Client: What is the target, and where does the binder sit?

Consultant: It is a bacterial Rieske domain-containing protein. A nanobody is modelled against a patch of its strands and neighbouring loops. All structures and changes in binding here are computed, not measured.

Client: The target sequence is MTSDTRLRRIDLLALADLPDGTMQMAFVDGIDQVIVIHTGGTVRAFQGICTHEYFELDKGFLTGGGSPGPDGRPVGTITCALHLSRFDLADGEALDPPAELPLMAYPVIIEDGRVLIEVPEGPLPVNE

The starting nanobody is EVQLVESGGGLVQAGGSLRLSCVASGISIRYHQLAWYRQPPGNERDWVATIADTTTYYADSVKGRFTVSRDNAKNTLYLQMNSLEPEDTATYYCWDDYYGIWGQGTLVTVSS

The predicted pose of the binder on its target:
Amino acid sequence: MTSDTRLRRIDLLALADLPDGTMQMAFVDGIDQVIVIHTGGTVRAFQGICTHEYFELDKGFLTGGGSPGPDGRPVGTITCALHLSRFDLADGEALDPPAELPLMAYPVIIEDGRVLIEVPEGPLPVNE
Amino acid sequence: EVQLVESGGGLVQAGGSLRLSCVASGISIRYHQLAWYRQPPGNERDWVATIADTTTYYADSVKGRFTVSRDNAKNTLYLQMNSLEPEDTATYYCWDDYYGIWGQGTLVTVSS
């Protein structure tokens, strides 16, 4: 347990610009990619790059399935367009090969209509 | 220790009201997406309401009857339940999206 890890809050986008059922890529420090997804009444943020091979997840699609979400319906999945691996939007778990590692999930906070993530200072953690 | 503790459940007649509370300890809920879910006896957990900043969302089955709110100074999430129906009988759970944690639940029984 590394309770002394310094955290930073990173403003990504306006909640009003992310209607339910949509996603957007945001950039941290100008280079690191975060996919921000609003499904089932909840905004979630994950690494923007597929865990199997480097590929931008905003070029993929939001698909059905996944764990039950806040509205009682499946929360959905995101499908990477390169090799069609799906990831569960409840927690980022990889559901189909060739991806095996989950998407790194970033805790979301909402302040004054803005979507932010709270991450450790330094390089954005990613699974690869 | 990070905990969410629900309270305020009980037995109430149809048409009545209850106010549920969910007190967080060991964490601040100030900027978190927070939600109420319920699990009717013998059924899966269903979403009830979410609050994100000042924006609230509700399941169709509770719109106009339930109100979610929070008091950041008391670190507490509330669910005001009015015009209760027997179908609202369930164990009600609060959820903090930031930590991904559930409370332990409070039982609401609505009798006809």

What holds them together?

Consultant: Numbering runs sequentially along each chain, with no antibody scheme. The binder's Tyr31 and Gln33 hydrogen-bond to the target backbone at Ile110 and Val43, and Asp53 does so at Asp112 and Gly113. Its Asp97 pairs with target Arg44, Tyr98 hydrogen-bonds to target Glu118, and Tyr37 rests on target Pro70. Each variant is made from the best design so far, the template.

Client: What does Ala52Leu in CDR2 do?

Consultant: It is predicted to strengthen binding and becomes the template. Alanine only grazes target Ile110, whereas leucine packs against both Ile110 and Leu15, probably filling a hydrophobic gap.

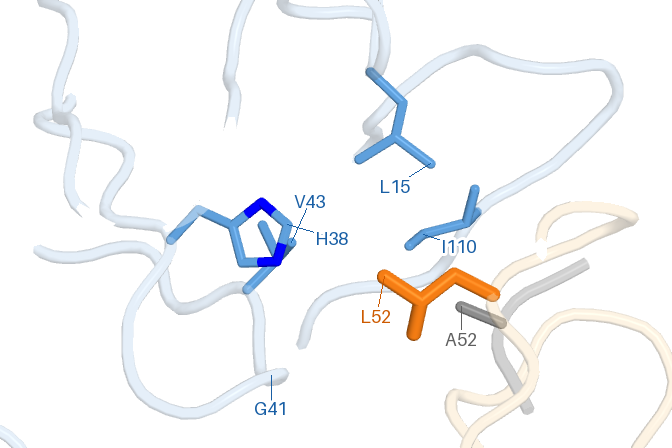
Ala52Leu near target Leu15 and Ile110, with the old side chain gray, the new one orange and target residues blue. In every panel, a dashed line is a polar contact in that particular model; the discussion ignores those that don't recur across predictions.

Client: And Tyr31Asp + Asp97Leu + Tyr98Trp, across CDR1 and CDR3?

Consultant: That ranks far lower. In the template, Tyr31 lies against target Arg9 and Ile109 to Glu111, Asp97 now just brushes target Thr42, and Tyr98 covers target Pro107 and Ile109. The variant has no reliable pose, so its contacts are unknown, and no single mutation can be blamed.

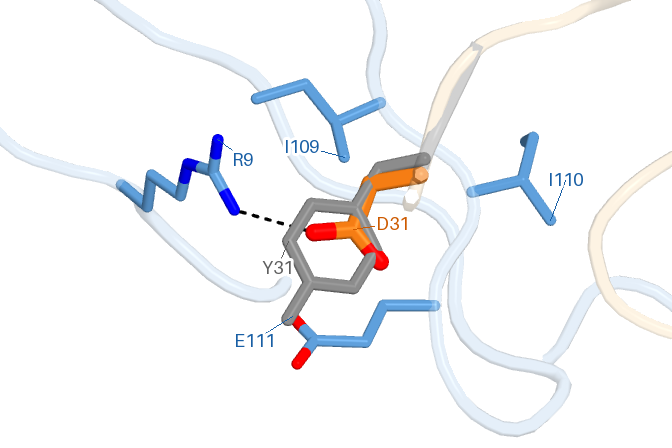
Tyr31Asp beside target Arg9, Ile109, Ile110 and Glu111.

Client: How about Thr55Ala + Asp97Gln?

Consultant: Predicted affinity falls, and the binder's placement is uncertain. Its Thr55, in CDR2, has no steady contact and Asp97 hardly any, so the contacts do not explain this.

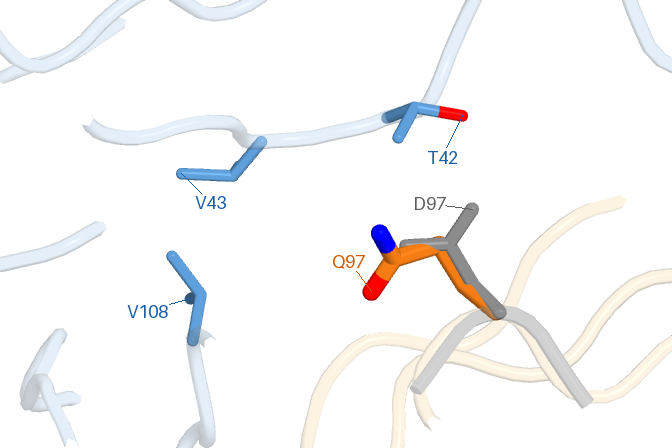
Asp97Gln near target Thr42, Val43 and Val108.

Client: Tyr31Glu + Tyr98Asp?

Consultant: Predicted affinity falls sharply, with no dependable pose. Both rings around target Ile109 give way to acids, which may cost packing and repel target Glu111 and Glu118.

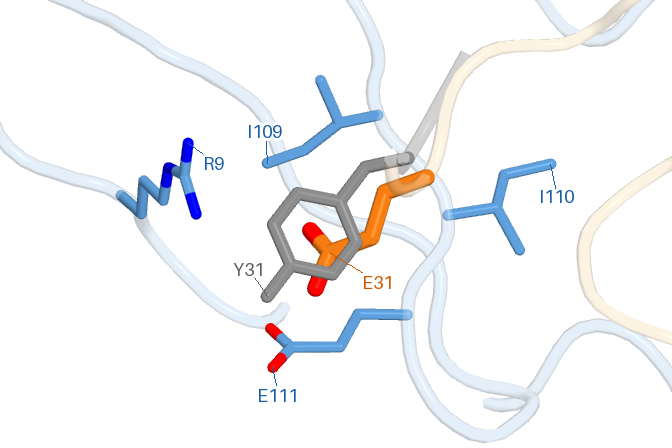
Tyr31Glu, overlaid on the template's pose, near target Arg9, Ile109 and Glu111.

Client: What about Tyr31Thr + Asp53Lys + Tyr98Arg?

Consultant: This variant ranks far lower and cannot be placed confidently. Lysine removes the like-charge pairing of binder Asp53 with target Asp112, but any benefit may be outweighed by losing both rings and the aspartate's hydrogen bonds.

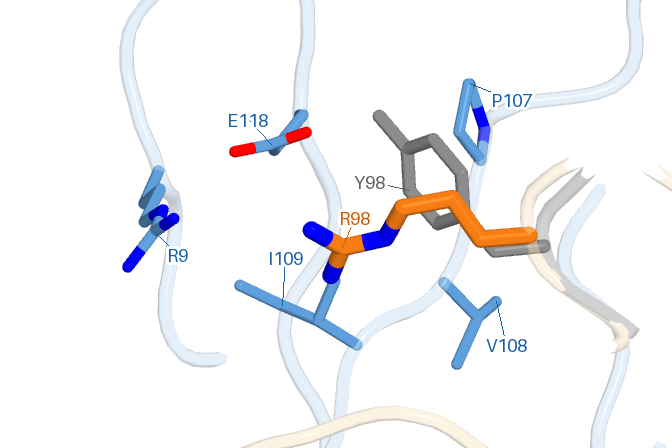
Tyr98Arg, overlaid on the template's pose, near target Pro107, Ile109 and Glu118.

Client: And Tyr31Lys + Leu52Met + Asp53Glu?

Consultant: Together they are predicted to weaken binding greatly. All three original residues touch target Ile110, so that cluster is plausibly disrupted, though the new contacts are unresolved.

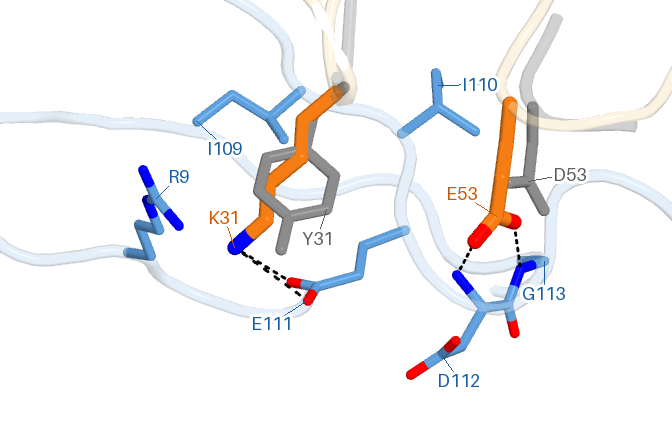
Tyr31Lys and Asp53Glu near target Arg9 and Ile109 to Gly113.

Client: How does Tyr57Gly + Asp97Glu + Tyr98Val fare?

Consultant: It ranks far lower, without a trustworthy pose. Binder Tyr57 and Asp97 only skim target His38 and Thr42, so losing the well-engaged Tyr98 is the likeliest cause.

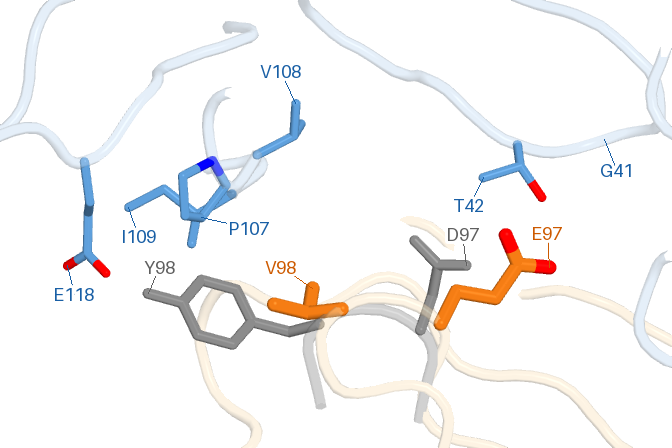
Tyr98Val and Asp97Glu, overlaid on the template's pose, near target Thr42, Pro107, Ile109 and Glu118.

Client: What does Tyr98Gln do alone?

Consultant: Predicted affinity falls steeply, and the pose is uncertain. Glutamine can hydrogen-bond, but presumably cannot both cover target Pro107 and Ile109 and reach Glu118 as tyrosine does.

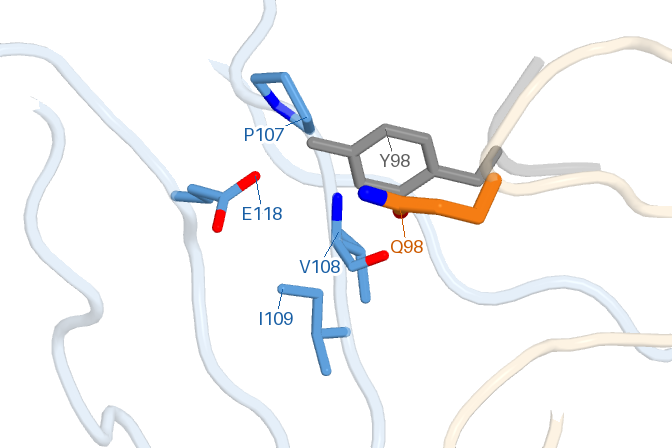
Tyr98Gln beside target Pro107, Ile109 and Glu118.

Client: And Leu52Val?

Consultant: It ranks lower, with no reliable placement. Like alanine, valine is probably too short to span target Leu15 and Ile110.

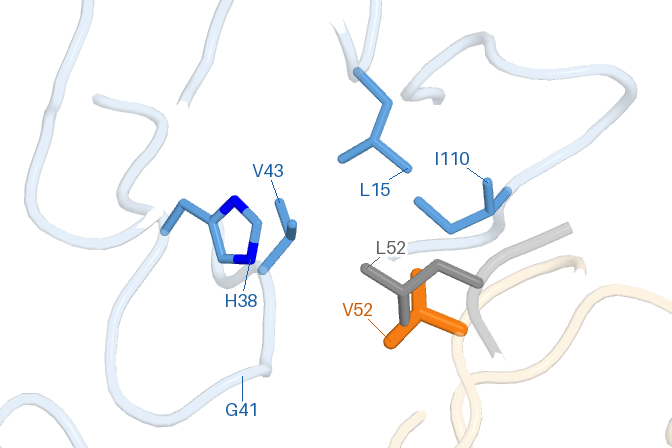
Leu52Val near target Leu15, Val43 and Ile110.

Client: What about Tyr98Phe?

Consultant: It is predicted to weaken binding greatly. Only the hydroxyl is removed, which suggests that its hydrogen bond to target Glu118 matters a great deal, although the variant's own contacts are uncertain.

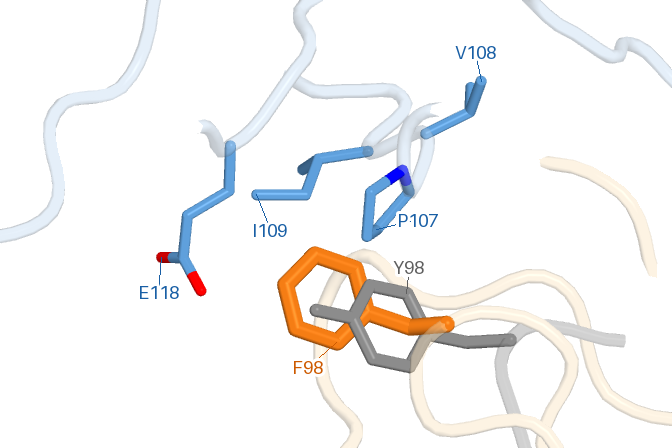
Tyr98Phe beside target Pro107, Ile109 and Glu118.

Client: How about Tyr31Asp + Gly100Glu?

Consultant: Predicted affinity rises sharply, making this the template. Asp31 trades ring packing for a salt bridge with target Arg9 and keeps the backbone hydrogen bond to Ile110, despite the like charge of nearby Glu111. In CDR3, where glycine has no steady contact, Glu100 forms salt bridges with target Arg44 and Arg73. Matching these arginines probably helps, though neither mutation is isolated.

The framework contacts shift too: binder Tyr37 moves from target Pro70 and Asp71 to Gly72, while binder Arg45 and Trp47 meet target Pro70 and Pro68. Binder Asp53 loses its hydrogen bond to target Asp112.

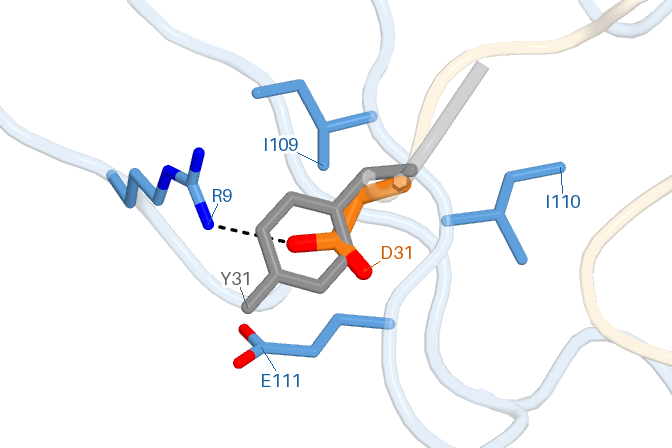
Tyr31Asp beside target Arg9, Ile110 and Glu111.

Client: What does Thr55Ala do alone?

Consultant: It ranks lower. Neither side chain touches the target steadily, so the contacts offer no explanation.

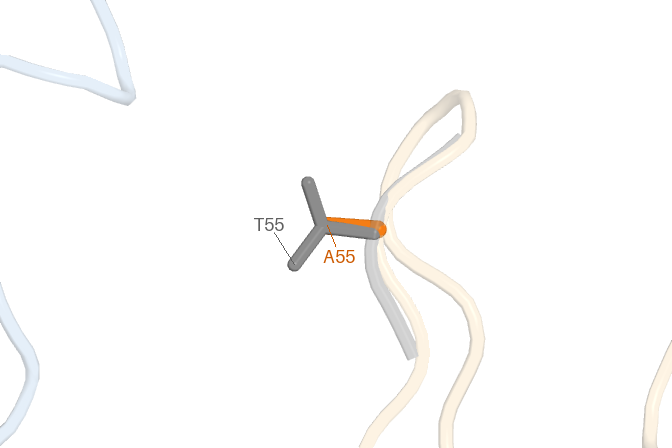
Thr55Ala, with no target residue close enough to draw.

Client: And Trp95Phe in CDR3?

Consultant: Predicted affinity falls a long way. Tryptophan rests on target Gly72 and hydrogen-bonds to its backbone, whereas phenylalanine lacks that donor and sits on Pro70. The framework contacts just gained disappear and the earlier ones return, suggesting that tryptophan helps seat this target loop.

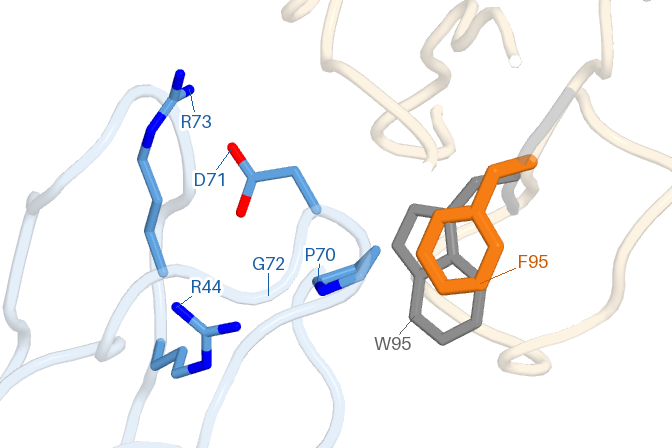
Trp95Phe near target Arg44 and Pro70 to Arg73.

Client: How does Ser28Asp + Asp31Tyr + Asp97Gln fare?

Consultant: It ranks higher and becomes the template. Tyr31 gives up the salt bridge but packs against target Arg9, Ile109 and Glu111, and no longer puts an acid beside that glutamate. Position 97, salt-bridged to target Arg44 in the outgoing template, now packs against Arg44 and Thr42. Binder Trp95 also gains Thr42 but loses its hydrogen bond to Gly72. Position 28 in CDR1 has no steady contact either way. Better packing may explain the gain, but the credit cannot be divided.

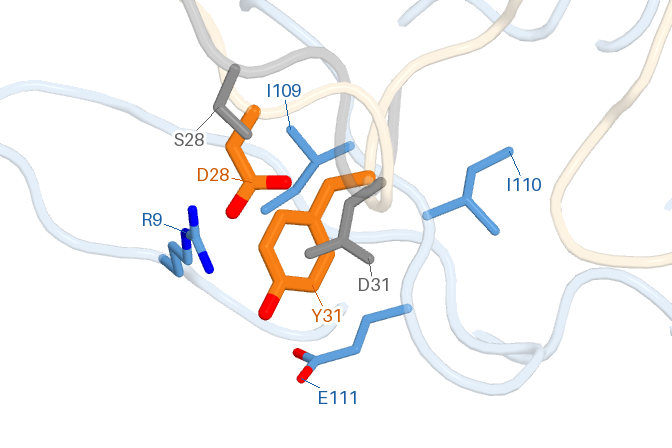
Asp31Tyr and Ser28Asp, shown with target Arg9 and Ile109 to Glu111.

Client: What about Thr50Ala + Asp53Thr + Trp95Tyr?

Consultant: That is predicted to weaken binding greatly, and no clear pose emerges. Binder Thr50 scarcely reaches target Gly41, so the likelier losses are Asp53's hydrogen bond to target Gly113 and Trp95's fit against target Thr42 and Gly72.

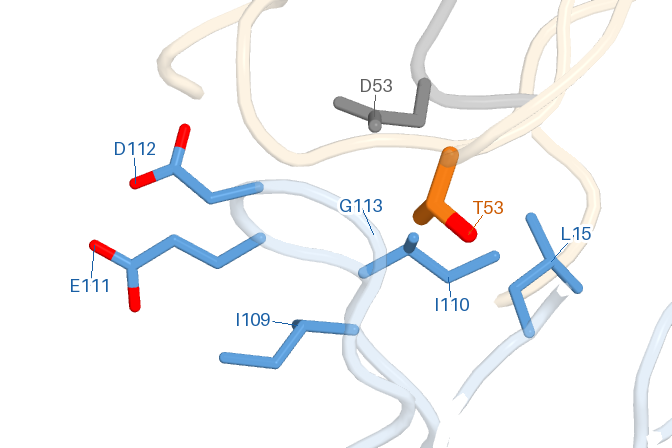
Asp53Thr, overlaid on the template's pose, near target Ile110, Asp112 and Gly113.

Client: And Tyr31Pro + Thr50Gly + Asp53Tyr?

Consultant: It ranks far lower, with its placement in doubt. Proline may disturb backbone pairing with target Ile110, and tyrosine may crowd the target's Asp112 loop, but these effects cannot be separated.

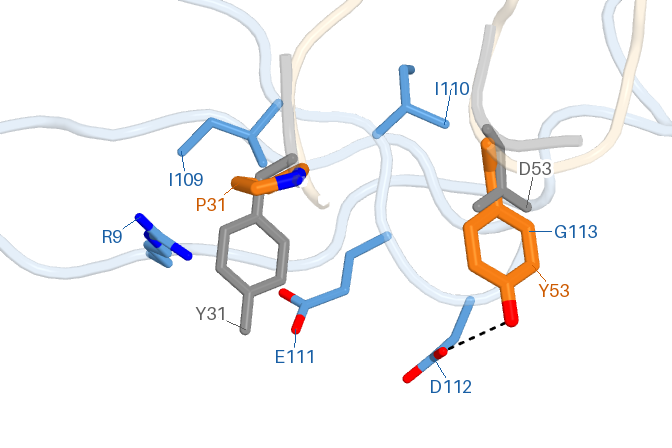
Asp53Tyr and Tyr31Pro near target Arg9 and Ile109 to Gly113.

Client: Which design is best overall?

Consultant: The one carrying Ser28Asp + Ala52Leu + Asp97Gln + Gly100Glu, with tyrosine restored at 31. It ranks far higher than the start, and its interface is confidently predicted. Its sequence is EVQLVESGGGLVQAGGSLRLSCVASGIDIRYHQLAWYRQPPGNERDWVATILDTTTYYADSVKGRFTVSRDNAKNTLYLQMNSLEPEDTATYYCWDQYYEIWGQGTLVTVSS

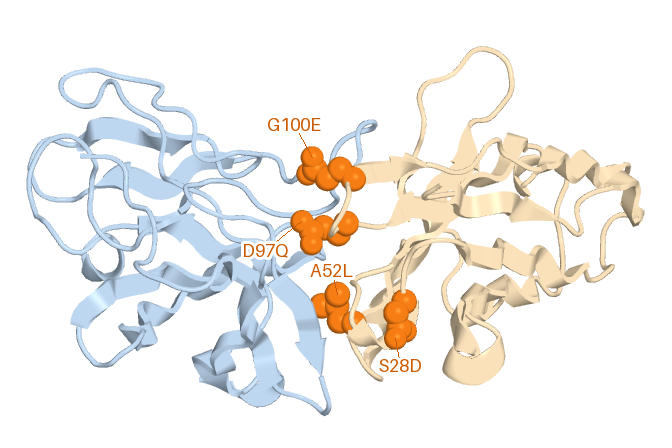
The final complex, with the target pale blue, the binder pale orange and side chains that differ from the start as orange spheres.

Client: So what does this target want from a binder?

Consultant: The predictions favor tyrosine at 98, covering target Pro107 and Ile109 and bonding to Glu118, and leucine at 52, spanning target Leu15 and Ile110. They favor tryptophan at 95, which joins the framework against the target loop from Pro68 to Gly72. Glutamate at 100 suits target Arg44 and Arg73, though its support comes from a paired change.

Position 31 pairs with the backbone of target Ile110 as either tyrosine or aspartate, and 97 can meet target Arg44 as glutamine or aspartate. Binder Gln33 and Asp53 add hydrogen bonds to the target backbone, but neither is varied alone. The predictions argue against removing the hydroxyl or ring at 98, shrinking 52 or 95, and swapping Thr55 for alanine, even though it makes no steady contact.